The target was a lipid/polyisoprenoid-binding YceI-like domain-containing protein from Gammaproteobacteria, or possibly one domain of it: MAVTGFGFPDKSYDVKDIVFSDYHIESDNGQLLNGRITINTLSVDASADKRNWDRNGEWSDAILKMRSTNLVNGLFRYFANNSKITAKVVAISPKQLDLIISINDISQNISLPYQITDGVLKATGSLELKDYSIDEALNVFATVCTYAWHRGKTWTDIKFDFSVPVVQSDCQ

The starting design was a 77-residue minibinder: MSRRERFEEEIIEFLQFRKEQYKREMERTDNERLKKYIIIFAKLVKKARKEPNPRMRMRLIDKAIEVFFKVEDEIFR

Here is the predicted structure of the unmutated complex.
């Protein structure tokens, strides 16, 4: 799974390939339906996208590490449920994948299109962090990053991508 | 202004902002190790702001970031 965050008032600054190294997956007999993931957000690593904001150079390793540290201490540490987020697949139809996503102990249903190619399901989705009552965490993050690094704007919508292998019964 | 100059300004602006937050934290804690790291961080940021040599300024910024990690570890220990 990879996350993209956005900054700048014109939304032209993005940080791609934000990942989490501490997660676990549970499934009913390897099936996608009722599959669940738990992600420890404190395991975030945002150092893969080394492009600086003008895309003509790279951030230093120290600055990239600071980005991850700011996400942990300035945002994710203030999420409820010990900073863990969860997602569960609750329905699969020909057109869409239905998830329950829990962030900050708030659950929201989302539906997203998907593609299956060579036995692998791929999906791209968006979510709005403001739907998860994270105003306290956003206030802390604003004092840490928004005004200095993002020119006064950190967008609260994110994009995410994931891929999972599927079994024949998942394709119905 | 060049894109490189805006880049450097944004890093220094962040470090100055955290410096002021850390100074308030220093006044409210009895953690002597945290106070020591905040003092060192503040001195490095002040030196980096005043350094006219771009190469030396970036070295001072990198050192400030190394101390930033120590401050953060102490706050969230």
């Amino acid at each position: 799974m990879a996350v993209t965050g956005f900054g700048f008032p014109d939304k032209s600054y993005d940080v791609k390939d934000i990942v989490f190294s501490d997660y676990h997956i549970e499934s009913d007999n390897g099936q996608l339906l009722n599959g669940r993931i738990t992600i420890n957000t404190l395991s975030v690593d945002a150092s893969a996208d080394k492009r600086n904001w003008d895309r003509n150079g790279e951030w230093s390793d120290a600055i990239l590490k600071m980005r991850s540290t700011n996400l942990v201490n300035g945002l994710f540490r203030y999420f409820a449920n010990n900073s863990k987020i969860t997602a569960k697949v609750v329905a699969i139809s020909p057109k869409q994948l239905d998830l329950i996503i829990s962030i900050n102990d708030i659950s929201q249903n989302i539906s997203l299109p998907y593609q299956i190619t060579d036995g692998v399901l791929k999906a791209t989705g968006s979510l709005e962090l403001k739907d998860y009552s994270i105003d306290e965490a956003l206030n802390v993050f604003a004092t840490v990053c928004t005004y200095a690094w993002h020119r006064g704007k950190t967008w609260t919508d994110i994009k995410f991508d994931f891929s999972v292998p599927v079994v024949q019964s998942d394709c119905q | 202004m060049s894109r490189r100059e805006r880049f450097e300004e944004e890093i220094i602006e962040f470090l100055q902002f955290r410096k002021e937050q850390y100074k308030r934290e220093m006044e409210r804690t009895d953690n002597e190790r945290l106070k020591k790291y905040i003092i060192i961080f503040a001195k490095l940021v002040k030196k980096a702001r005043k350094e006219p040599n771009p190469r030396m300024r970036m070295r001072l910024i990198d050192k400030a970031i190394e101390v930033f990690f120590k401050v953060e570890d102490e706050i969230f220990r």

The target site comprised a helical stretch from Ala62 to Tyr78, helical residues from Thr143 to Trp149, and loop residues including Trp53 and Trp59. Binder helix 1 initially lay against these tryptophans, Met66 and Val144, while helix 3 followed the surface from Ala62 to Arg77. All structures and outcomes were computed rather than measured, with each effect obtained by comparing predicted interfaces.

## Variant 1: Phe69→Met

Phe69→Met, in binder helix 3, was predicted to be neutral. Phenylalanine had packed against target Lys65, Met66 and Thr69, whereas methionine reached only Lys65. New contacts from binder Arg18 and Asp62 may have compensated. The starting design remained the running best.

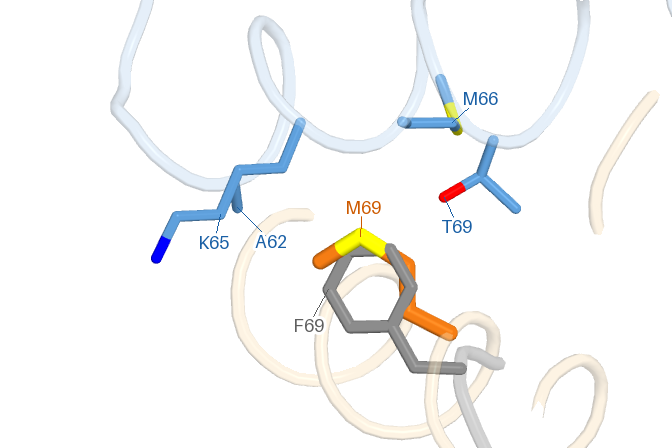
Phe69→Met beside target Lys65, Met66 and Thr69, with the old side chain gray, the new one orange and target residues blue. Throughout, dashed lines are the polar contacts of just the one model drawn; the text goes by what most predictions agree on, which may be fewer bonds.

## Variant 2: Phe14→Tyr

Phe14→Tyr, in helix 1, was predicted to boost binding. The ring stayed against target Met66, Val144, Ala148 and Trp149, and gained hydrogen bonds to Asn70 and the Val144 backbone. Binder Arg18 also engaged Asn70 and Val144. Tyrosine's hydroxyl probably suited the polar groups bordering this hydrophobic patch. This variant became the running best.

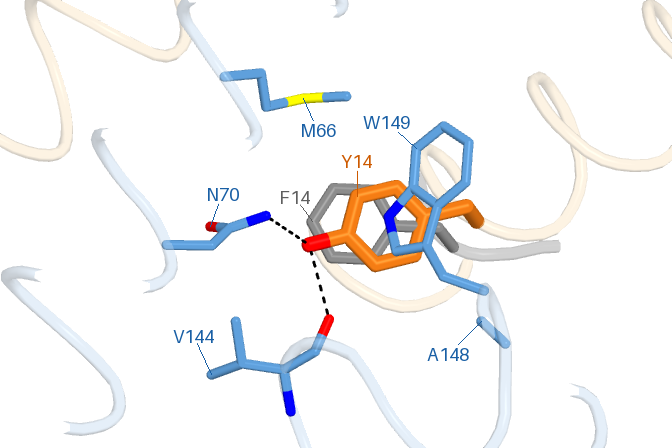
Phe14→Tyr with target Met66, Asn70, Val144, Ala148 and Trp149.

## Variant 3: Phe68→Thr/Phe69→Tyr

With Phe68→Thr/Phe69→Tyr in helix 3, the modelled interaction became much weaker. Both phenylalanines had covered target Met66 and Thr69. Thr68 made no lasting contact, and Tyr69 retained only Lys65 while hydrogen-bonding to the Ala62 backbone. Binder Tyr14 and Arg18 each lost a hydrogen bond. Reduced hydrophobic coverage was a plausible cause, although the two effects were inseparable. The pair was discarded.

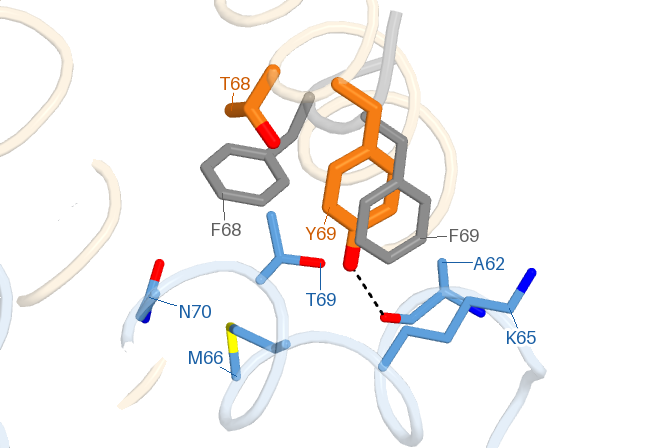
Phe68→Thr/Phe69→Tyr near target Ala62, Lys65, Met66 and Thr69.

## Variant 4: Tyr14→Leu/Arg18→Glu

Tyr14→Leu/Arg18→Glu made the design far less likely to bind, by the model. Leu14 lacked tyrosine's hydrogen bonds and exchanged target Met66 and Val144 for Trp53, Trp59 and Ile63. Glu18 still bonded to Asn70 but left Val144. The binder shifted, placing its Glu10 near the like-charged target Asp54. Together, the substitutions appeared to unseat helix 1, and neither was kept.

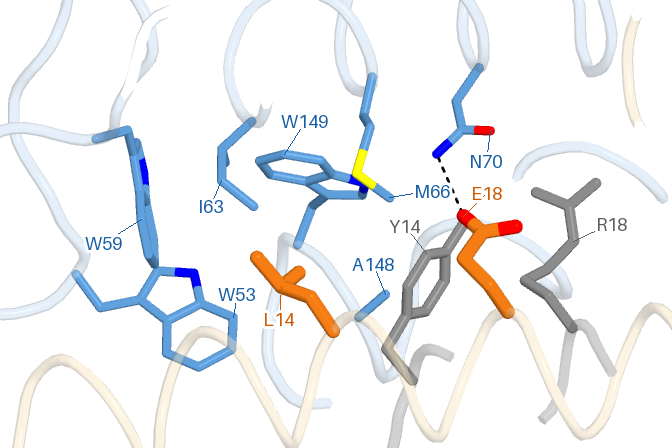
Tyr14→Leu/Arg18→Glu with target Trp53, Trp59, Ile63, Met66 and Asn70.

## Variant 5: Lys46→Glu

Lys46→Glu, in helix 2, was predicted to be tolerated, with no clear change. Neither side chain made sustained contact with the target, which probably explained why reversing the charge mattered so little. The running best kept Lys46.

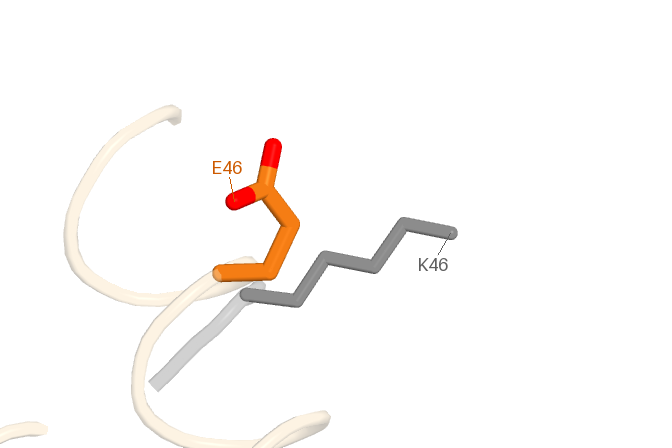
Lys46→Glu, with no target residue near enough to be shown.

## Variant 6: Phe69→Leu

Phe69→Leu was predicted to be beneficial. Leucine kept the contacts with target Lys65 and Thr69 but gave up Met66. Binder Asp62 came against target Ala62, while Arg18 lost its bond to Asn70. Leucine may have fitted better than the ring while retaining the Thr69 contact that methionine lacked, but the contacts alone did not explain the gain. Leu69 joined Tyr14 in the running best.

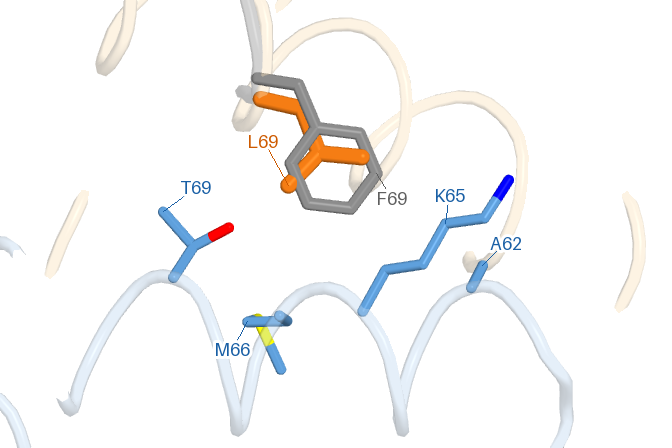
Phe69→Leu beside target Ala62, Lys65, Met66 and Thr69.

## Variant 7: Phe68→Met

Phe68→Met left predicted binding about the same. Methionine maintained the packing on target Met66 but not on Thr69, and neighbouring binder Leu69 now also reached Met66. A flexible hydrophobic side chain thus seemed an adequate substitute for the ring. The running best retained Phe68.

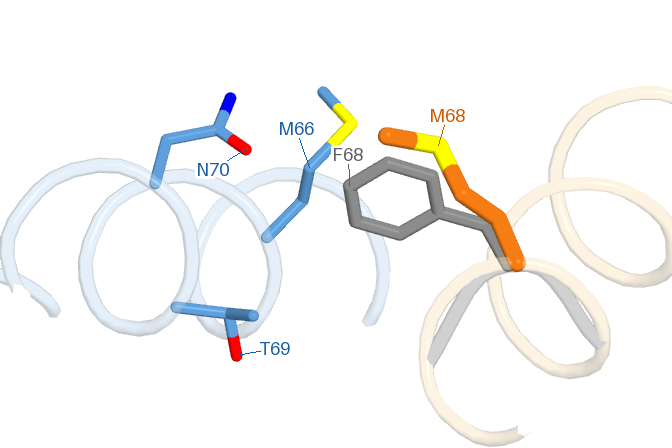
Phe68→Met near target Met66, Thr69 and Asn70.

## Variant 8: Tyr14→Phe

The reversion Tyr14→Phe was predicted to diminish binding. Removing the hydroxyl eliminated the hydrogen bonds to target Asn70 and the Val144 backbone. The ring now lay against Met66 and Val144, having left Ala148 and Trp149. This mirrored variant 2 and suggested that the hydroxyl helped position the ring. Tyr14 was retained.

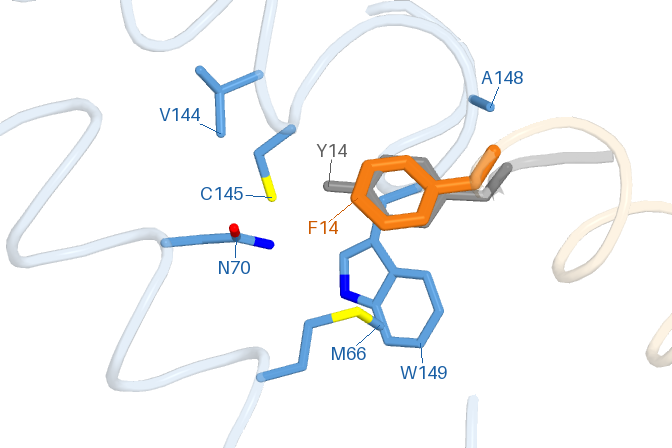
Tyr14→Phe with target Met66, Asn70, Val144, Ala148 and Trp149.

## Variant 9: Leu15→Lys

Leu15→Lys, in helix 1, was predicted to be highly damaging. Leucine had only grazed target Met66, and lysine had no persistent partner. Nevertheless, the binder moved, losing the salt bridge from its Glu10 to target Arg151 and the bond from Tyr14 to the Val144 backbone. Leu15 may have supported the binder's own packing, or a charge may have been unsuitable so near Met66. The substitution was discarded.

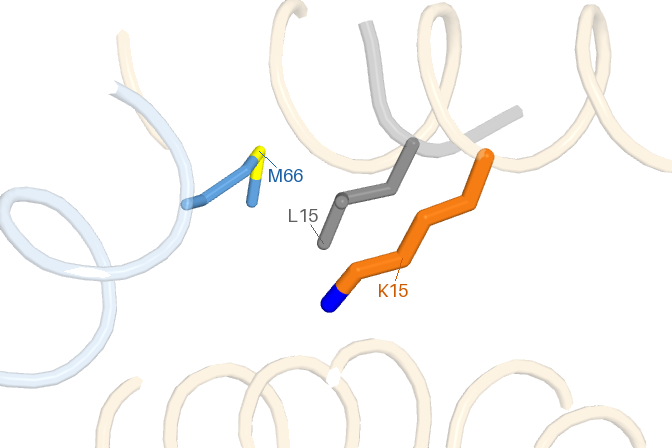
Leu15→Lys near target Met66.

## Variant 10: Glu10→Gln/Glu72→Gly

The modelled interaction weakened with Glu10→Gln/Glu72→Gly. In helix 1, Gln10 still rested on target Trp53 but could not form the salt bridge to Arg151. In helix 3, Gly72 lost glutamate's packing on Thr69 and its hydrogen bond to Asn73, and glycine also tends to destabilize helices. Either substitution could have been responsible, and both glutamates were retained.

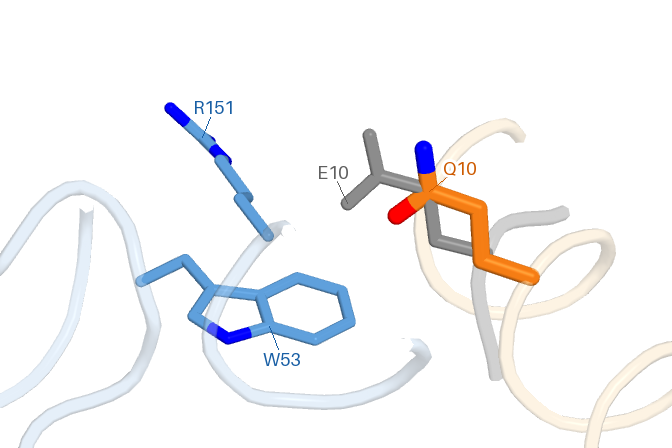
Glu10→Gln with target Trp53 and Arg151.

## Variant 11: Arg18→Ile/Glu66→Met

Arg18→Ile/Glu66→Met was predicted to be deleterious. Arg18 had lain against target Val144, whereas the shorter isoleucine made no stable contact. Binder Met66 packed on target Ala62, which glutamate had only brushed. The Glu10 salt bridge also disappeared, as did a hydrogen bond from binder Gln21 to the target Thr143 backbone. Losses along helix 1 may have outweighed the added packing, and the pair was not adopted.

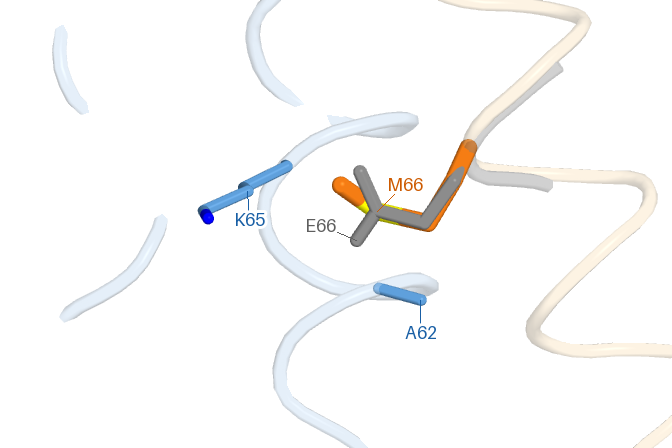
Glu66→Met beside target Ala62 and Lys65.

## Variant 12: Phe17→Met/Phe76→Tyr

Phe17→Met/Phe76→Tyr made the design more likely to bind, by the model. In helix 1, Met17 only skimmed target Thr143, on which phenylalanine had packed. In helix 3, Tyr76 preserved the contacts with Asn73 and Arg77, and binder Arg18 regained its bond to Asn70. Tyrosine may have suited its polar neighbours, but it formed no new hydrogen bond, and neither substitution was tested alone. Both entered the running best.

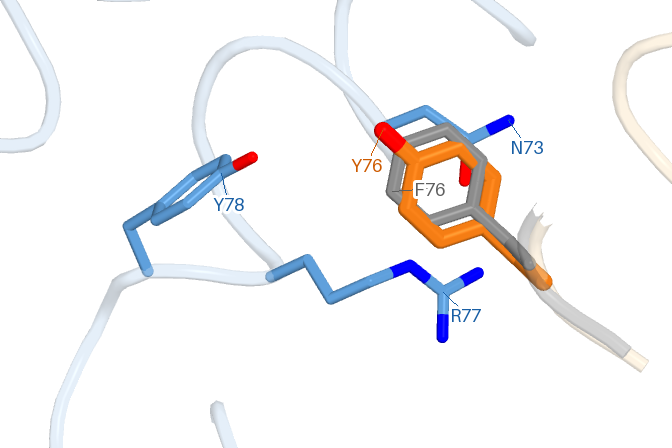
Phe76→Tyr with target Asn73, Arg77 and Tyr78.

## Variant 13: Glu10→Met/Arg18→Ile

Glu10→Met/Arg18→Ile was predicted to diminish binding. Glu10, by now without its salt bridge, had packed on target Trp53, and methionine added Ala148 and Trp149. Ile18, however, lost arginine's contacts with Asn70 and Val144, and binder Gln21 again released Thr143. The resemblance to variant 11 implicated Ile18 without isolating it. Neither substitution was kept.

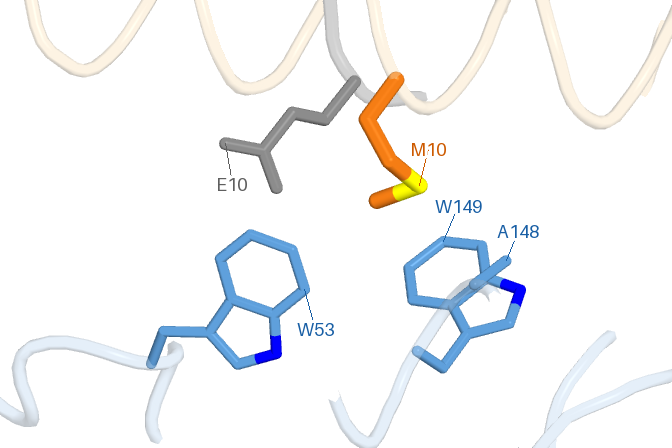
Glu10→Met near target Trp53, Ala148 and Trp149.

## Variant 14: Phe68→Lys

With Phe68→Lys, the modelled interaction was much weaker. Lysine still touched target Met66, left Thr69 and hydrogen-bonded to Asn70, while binder Arg18 lost its own bond to that residue. Since methionine had been tolerated without the Thr69 contact, a charge on this hydrophobic surface was the likelier problem. Phe68 was retained.

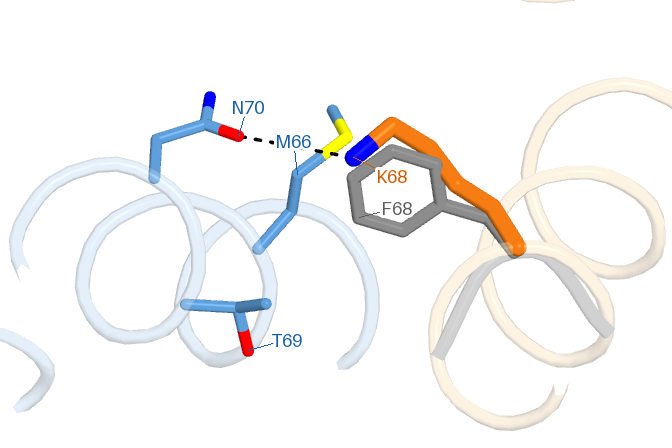
Phe68→Lys beside target Met66, Thr69 and Asn70.

## Variant 15: Glu10→Tyr

Glu10→Tyr was predicted to be deleterious. Like glutamate, tyrosine packed on target Trp53, but binder Phe7 traded Asn52 and Asp54 for Ile63 and Trp149. The bulkier residue may have pushed Phe7 away from the loop, although the contacts gave no firm explanation. The substitution was discarded.

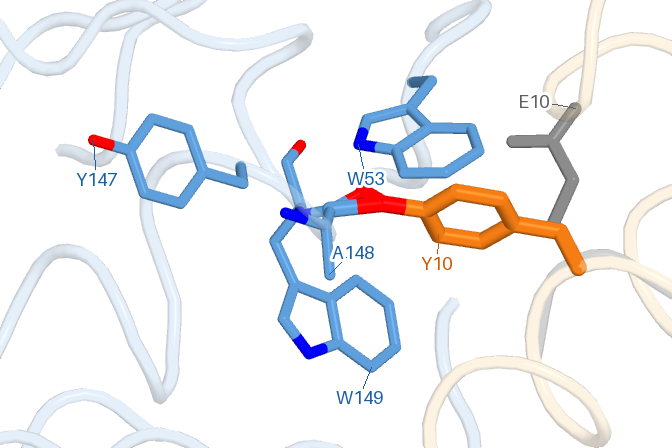
Glu10→Tyr with target Trp53, Tyr147, Ala148 and Trp149.

## Final design

The overall best was variant 12, carrying Phe14→Tyr/Phe17→Met/Phe69→Leu/Phe76→Tyr: MSRRERFEEEIIEYLQMRKEQYKREMERTDNERLKKYIIIFAKLVKKARKEPNPRMRMRLIDKAIEVFLKVEDEIYR

Its interface was modelled with confidence, and it was predicted to bind much better than the starting design.

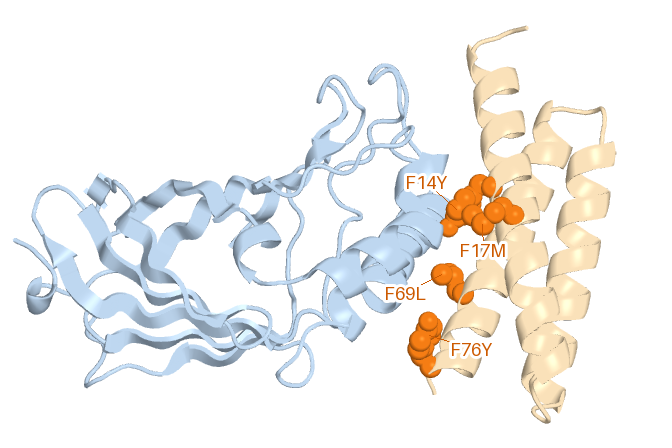
The final complex, with the target pale blue, the binder pale orange and side chains differing from the start as orange spheres.

## What the predictions favored

On helix 1, the predictions favored tyrosine at binder position 14, with its ring against target Met66, Val144, Ala148 and Trp149 and its hydroxyl reaching Asn70 and the Val144 backbone. Binder Phe7 and Ile11, neither of which was varied, provided hydrophobic contacts with the target's tryptophans. Every variant replacing Glu10 or Arg18 fared worse, although only Glu10→Tyr was tested alone.

On helix 3, the surface around target Lys65, Met66 and Thr69 favored hydrophobic partners: phenylalanine or methionine at binder position 68, and leucine at 69. Further along, Glu72 supplied a hydrogen bond to target Asn73, and Tyr76 lay against Asn73 and Arg77. Tyr76 and Met17 were supported only as a pair.

The predictions argued most strongly against lysine at binder positions 15 and 68, and against the pairs Tyr14→Leu/Arg18→Glu and Phe68→Thr/Phe69→Tyr. Overall, they favored hydrogen bonds that were added while the hydrophobic coverage around target Met66 stayed intact.